A minibinder against a Thermodesulfobium Rrf2-family regulator

The binder covered a patch of helix and loop on a BadM/Rrf2 family transcriptional regulator from Thermodesulfobium. The patch included a pair of histidines, several hydrophobic side chains, some lysines and two neighbouring acidic residues. All structures and changes in binding described here were predicted, and none was measured.

Target sequence: MFKLSTKTRYGLRALCQLAQVKKGYTIPAHQLAKDQEISLSYLEQVLNVLKHHGIVESFKGPGGGYKLNVDPKKIILKDVIEILEGPVLITDCSADPSKCHRAEDCLTRALWQKIGNQVNSFLGKITLNDLVKKNCKKLCK

Starting binder, 84 residues: DVDFDEFFDKFSKEFVKDLPEASKFVEEIKEIAKELKDKLSKEELIELLLRINEKEAPKFKKKGKHKYIYFFRRLRRALEKLLQ

The two are predicted to dock like this:
């Protein structure tokens, strides 16, 4: 069953806060950790993954911290989830036909693959900006 | 059929502002697509462009230019959509 890990939930909360900061400004990791009630060590691990995938930048020294590297309107929710979780899969069989003995004849596999495609399509239409703005038409349908 | 000129022009406008090396890369693969569109099937061309994109991204990571990595991810996804 599709389920977001704690890492992804915390990562999305941190990104939403970073998206609300004025362009050019940073937030220190300890402040993000305090605001989001996340341990500093855990938050820095998540931010480091996001940094290596080009989502955030870090700045050292006085006045340093983190900021988004990409406009929130260009950050796709599906990408963030895949960076932190890996591919979004409903079942093992939907990802690897060899795990289903008769994959081409398996009606249940075809159903789960279609459901998985819909979930991935929906997540691919949502941006970080949509989450921050709480755009009900995109999120609520 | 795919209009690669329109595809790359739209992608460049949307994603490469303030990323000069990404803009240069898009122009290079656009020229490759123009040269090969009559020599390869649509699918073969897109797969070639995906391989070029996959090989280019690590060069930026190795140089510490992490801000370009998300651009390469977005380009990969855009190309994959052309395959359906």

The binder's fourth helix supplied most of the contacts, with a few more from its first. A script chose the mutations, and each variant was built on the running best and compared with it.

The first variant changed E to S at position 14 and Y to Q at position 70. E14 had packed on the target's K74 and made a backbone hydrogen bond with it. Y70 had rested against the target's G54, I55, V70, I75 and D79, hydrogen bonding to D79 and the backbone of K74 and I76. Predicted verdict: a large loss. No reliable pose emerged. Glutamine probably could not replace so well connected a ring, though either mutation could have contributed.

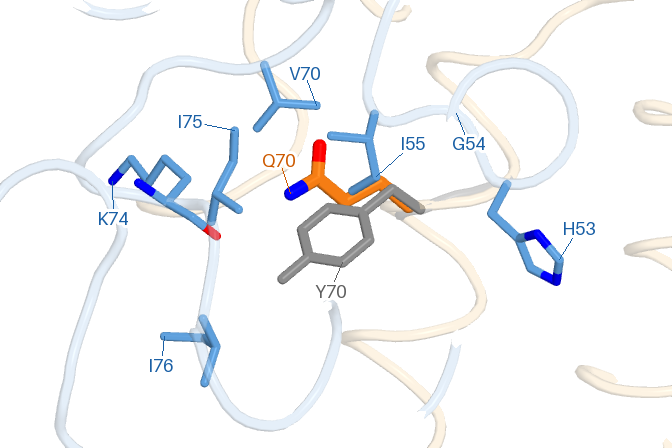
Y to Q at position 70, laid onto the earlier design's pose near the target's G54, I55, V70 and I75, with the old side chain gray, the new one orange and target residues blue. Throughout, dashed lines are the polar contacts of just the one model drawn; the text follows the consensus of the predictions, so the two can differ.

Next came I to R at position 69, where the isoleucine had leaned on the target's H53. The predicted call was reduced binding, and the binder's placement became uncertain. A long, charged side chain may suit that histidine poorly.

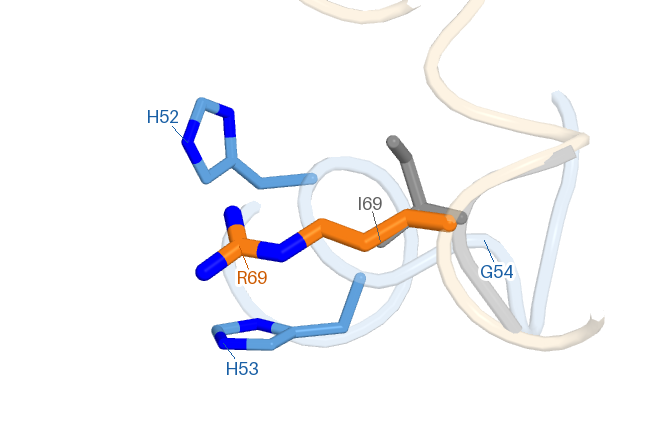
I to R at position 69, beside the target's H52, H53 and G54.

Another variant paired Y to F at position 70 with R to V at position 74. Y70 carried its hydrogen bonds, while R74 had packed on the target's I76 and formed a salt bridge with D79. The predicted effect on binding was a reduction, with no dependable pose. Both mutations removed a polar partner of D79, a plausible shared cause.

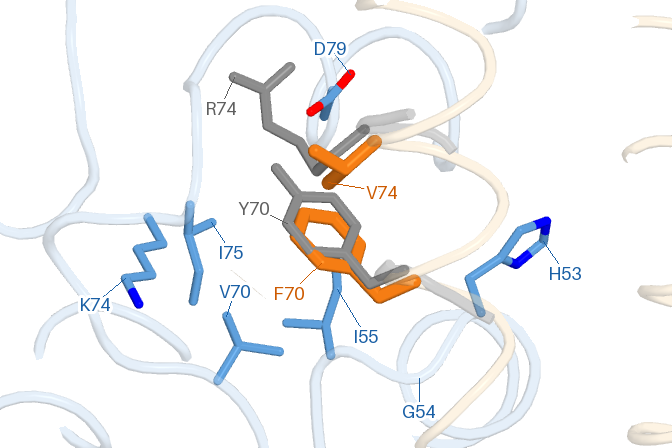
Y to F at position 70 and R to V at position 74, near the target's I55, I75 and D79.

Y to F at position 70 was then combined with E to I at position 14, K to A at position 61 and H to I at position 66. Besides the contacts of Y70 and E14, this involved the target's H52, which H66 had packed on and K61 had grazed. The set seemed to hurt predicted binding badly and left no trustworthy pose. The missing tyrosine hydroxyl was one suspect among several.

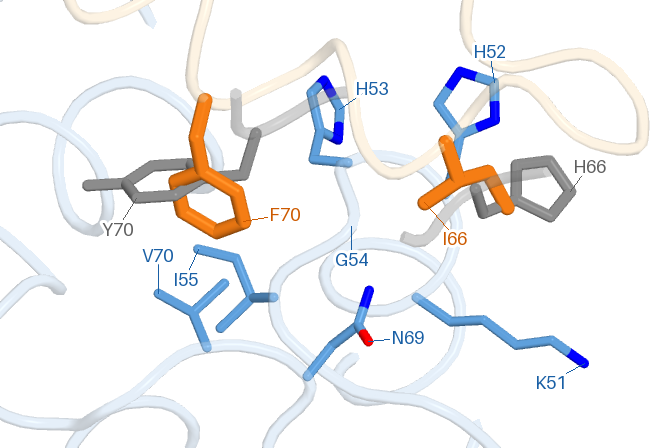
Y to F at position 70 and H to I at position 66, near the target's H52, H53 and I55.

The next set was S to I at position 12, I to V at position 46, I to L at position 69 and R to V at position 73. S12 and I46 had no lasting target contacts, and I69 touched H53. R73 had lain against the target's D79 and I83, with salt bridges to D79 and E82. Computed verdict: a loss, without a settled pose. Valine could not reproduce those bridges, which may explain it.

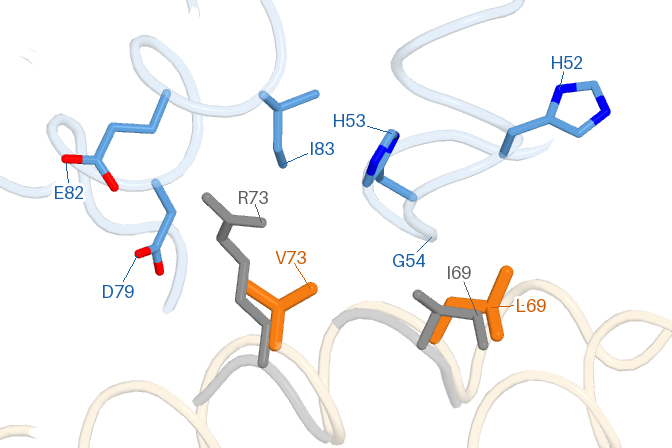
R to V at position 73 and I to L at position 69, near the target's H53, D79, E82 and I83.

R to E at position 73 altered that salt-bridging arginine alone. The prediction called for much weaker binding and gave no clear placement. A negative charge facing the target's D79 and E82 likely turned attraction into repulsion.

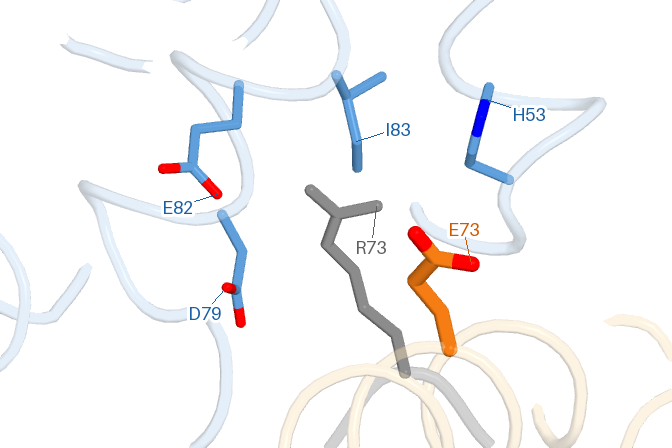
R to E at position 73, near the target's D79, E82 and I83.

I to L at position 69 was also tried alone, at the contact with the target's H53. Against the running best, its predicted effect was about neutral. Leucine only brushed H52, H53 and G54, suggesting that snug packing here was not essential.

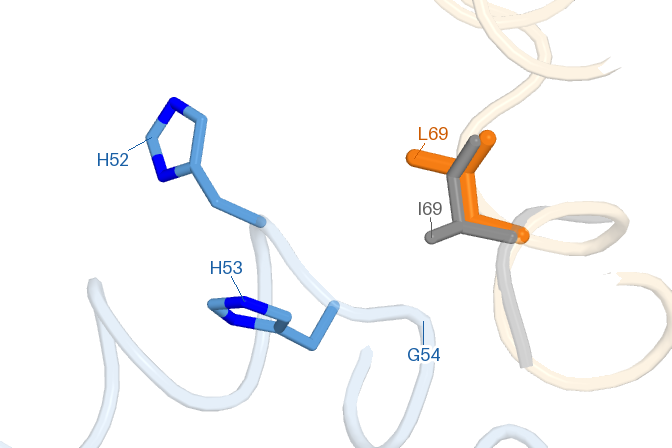
I to L at position 69, beside the target's H52, H53 and G54.

Then came F to Y at position 15 with R to Y at position 73. F15 had packed on the target's K74, and R73 had bridged to D79 and E82. The pair seemed to matter little for predicted binding. Y15 lightly touched K74 and I76, while Y73 kept the packing on D79 and I83 and hydrogen bonded to E82. The binder's R77 lost its salt bridge to D79. Tyrosine apparently did part of the arginine's job without a charge.

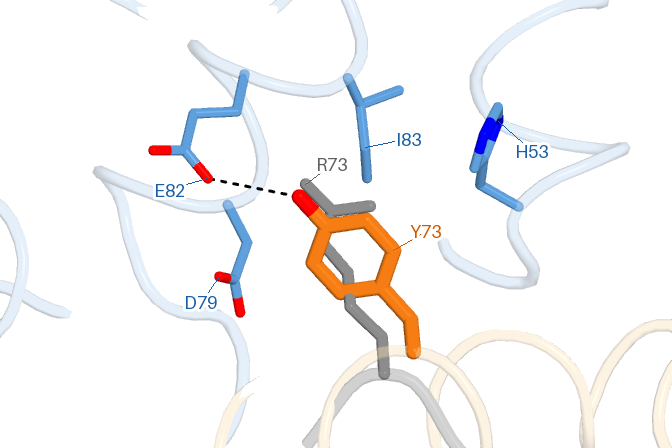
R to Y at position 73, near the target's D79, E82 and I83.

The following variant carried K to E at position 61, I to L at position 69, R to F at position 74 and R to E at position 77. K61 and I69 had sat by the target's histidines, and R74 had bridged to D79. R77 had bridged to D79 and E82 while pressing on the target's like-charged K78. Predicted verdict: a heavy loss, with no credible pose. Removing two arginines and adding an acid beside the acidic pair probably contributed.

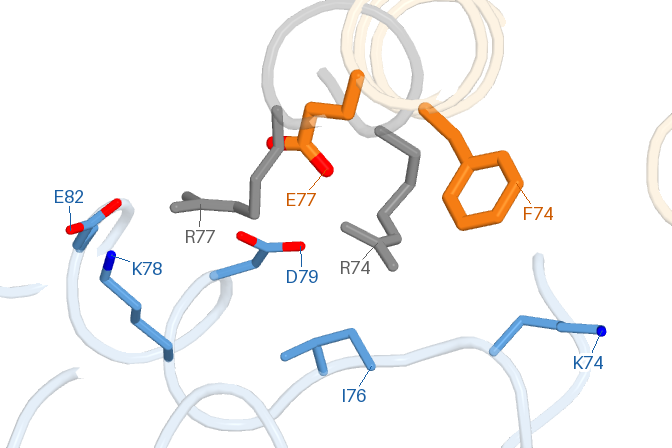
R to E at position 77 and R to F at position 74, near the target's I76, K78, D79 and E82.

F to Y at position 15 returned alongside I to E at position 69, Y to A at position 70 and R to K at position 74. The old residues had touched the target's K74, its H53, the surface around I55 and I75, and D79, respectively. The computed call was sharply reduced binding, and the pose was unresolved. Losing the Y70 ring seemed a likely cause, though it was not isolated.

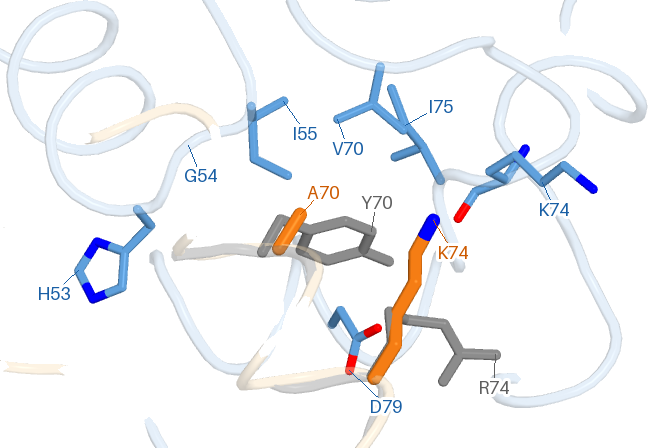
Y to A at position 70 and R to K at position 74, laid onto the earlier design's pose near the target's I55, I75 and D79.

I to K at position 69 and R to H at position 73 changed the residues facing the target's H53 and its acidic pair. The modelled effect was a large reduction, with no firm placement. Lysine may have shared arginine's difficulty at position 69, and the shorter, mostly uncharged histidine may have served E82 poorly.

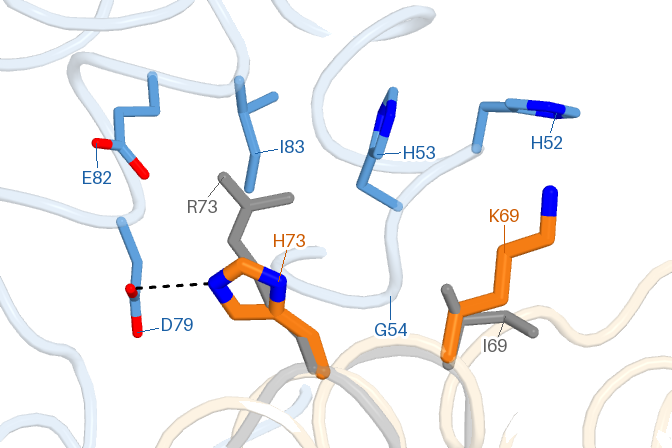
R to H at position 73 and I to K at position 69, near the target's H53, D79 and E82.

I to V at position 69 shortened the side chain resting on the target's H53. It seemed to make little difference to predicted binding. Valine still packed on H53, so a modest hydrophobic group appeared sufficient.

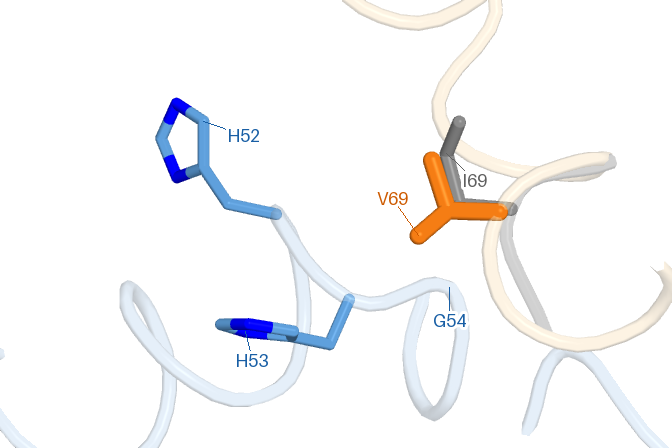
I to V at position 69, beside the target's H52, H53 and G54.

F to Y at position 15, on its own, added a hydroxyl to the ring lying on the target's K74. Predicted verdict: a gain, and this became the running best. Y15 only skimmed K74, and E14 lost its backbone hydrogen bond there, so the contacts did not explain the improvement. In hindsight, tyrosine at position 73 may have cancelled this benefit in the earlier pair.

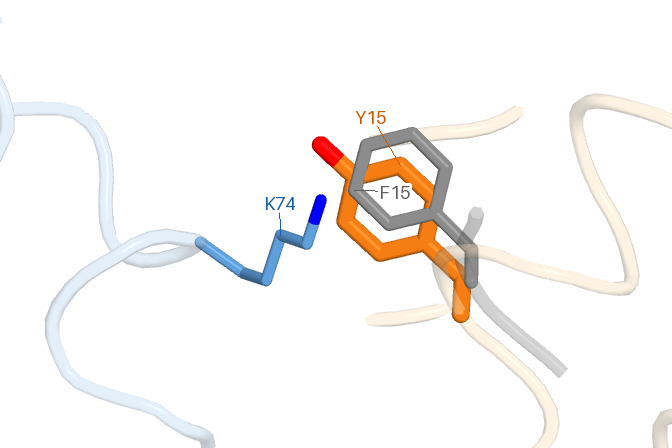
F to Y at position 15, beside the target's K74.

On that background came E to M at position 14, Y to F at position 70, R to L at position 73 and R to N at position 74. E14 had packed on the target's K74, and the other three had all bonded to D79, with Y70 now also making a backbone-to-backbone hydrogen bond to H53. The predicted call was far weaker binding, without a convincing pose. Stripping three polar partners from D79 was the likeliest reason.

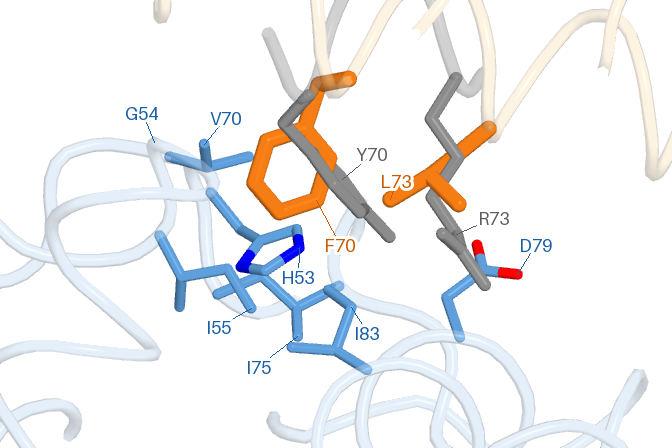
Y to F at position 70 and R to L at position 73, near the target's I55, I75, D79 and I83.

K to E at position 55 changed a residue in the binder's third helix that had no regular contact with the target. The expected effect on binding was a steep reduction, and the pose became unreliable. Contacts offered no explanation, although the charge reversal might have disturbed the binder's own helices.

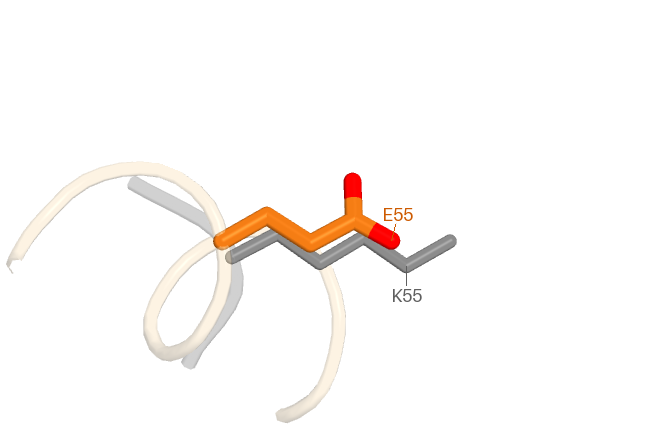
K to E at position 55, with no target residue close enough to draw.

K to A at position 61 was paired with R to S at position 77. K61 had grazed the target's H52, and R77 now bridged to E82 while still close to the target's K78. The pair seemed to help predicted binding and became the running best. Neither new residue kept a steady target contact. Relieving repulsion from K78 may have outweighed the lost bridge, but the two mutations were not separated.

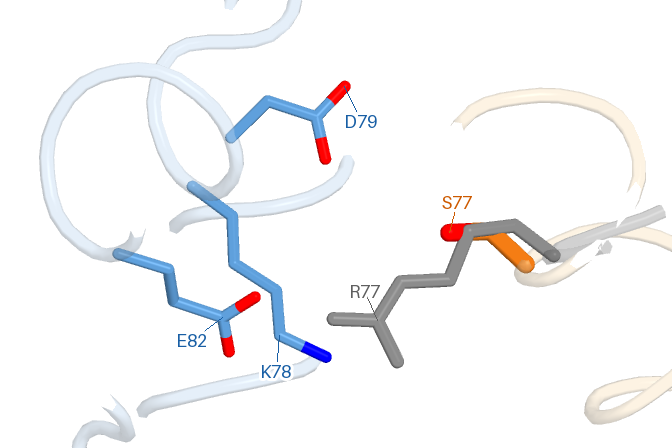
R to S at position 77, near the target's K78, D79 and E82.

To this were added D to S at position 5, E to Y at position 14, P to E at position 58 and F to Y at position 71. Only E14 had been touching the target, faintly, at K74. Computed verdict: a gain, and all four were kept. Y14 packed on K74 and restored the backbone hydrogen bond, Y71 reached the target's V70, and S5 and E58 stayed out of contact. The added packing could explain the gain, as could replacing a proline within a helix.

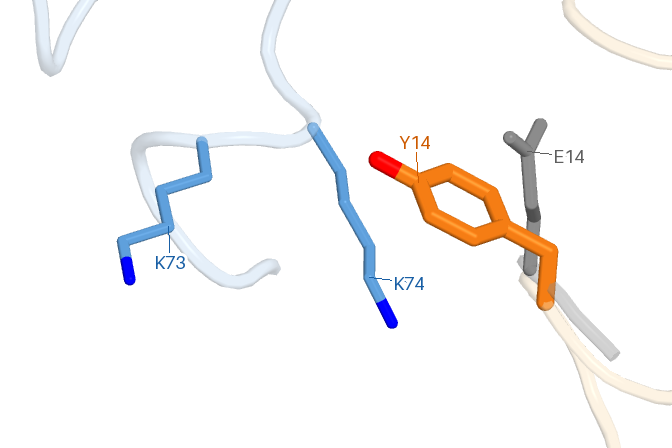
E to Y at position 14, beside the target's K73 and K74.

That variant was the best overall, with a confidently modelled interface and predicted binding far better than at the start. It carried S5, Y14, Y15, E58, A61, Y71 and S77.

Final binder: DVDFSEFFDKFSKYYVKDLPEASKFVEEIKEIAKELKDKLSKEELIELLLRINEKEAEKFAKKGKHKYIYYFRRLRSALEKLLQ

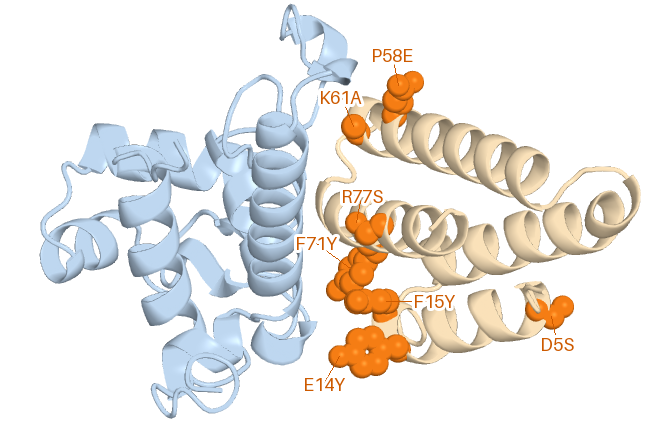
The final complex, with the target pale blue, the binder pale orange and the side chains that differ from the start as orange spheres.

For this target, the predictions favored a fourth helix centred on Y70, its ring against the target's I55, V70 and I75 and its hydroxyl available for hydrogen bonds. They favored R73 and R74 facing the target's D79, with R73 also reaching E82. Every variant replacing Y70 or R74 fared worse, although always in company with other mutations, and tyrosine was the only tolerated substitute tried at position 73. Position 69 suited isoleucine, leucine or valine against the target's H53. Around the edge, the best design had tyrosines at positions 14 and 15 on the target's K74, another at position 71 on its V70, and a small neutral residue at position 77. The predictions argued against charge at position 69, an acid at position 73 or 55, and leaving the target's D79 without polar partners.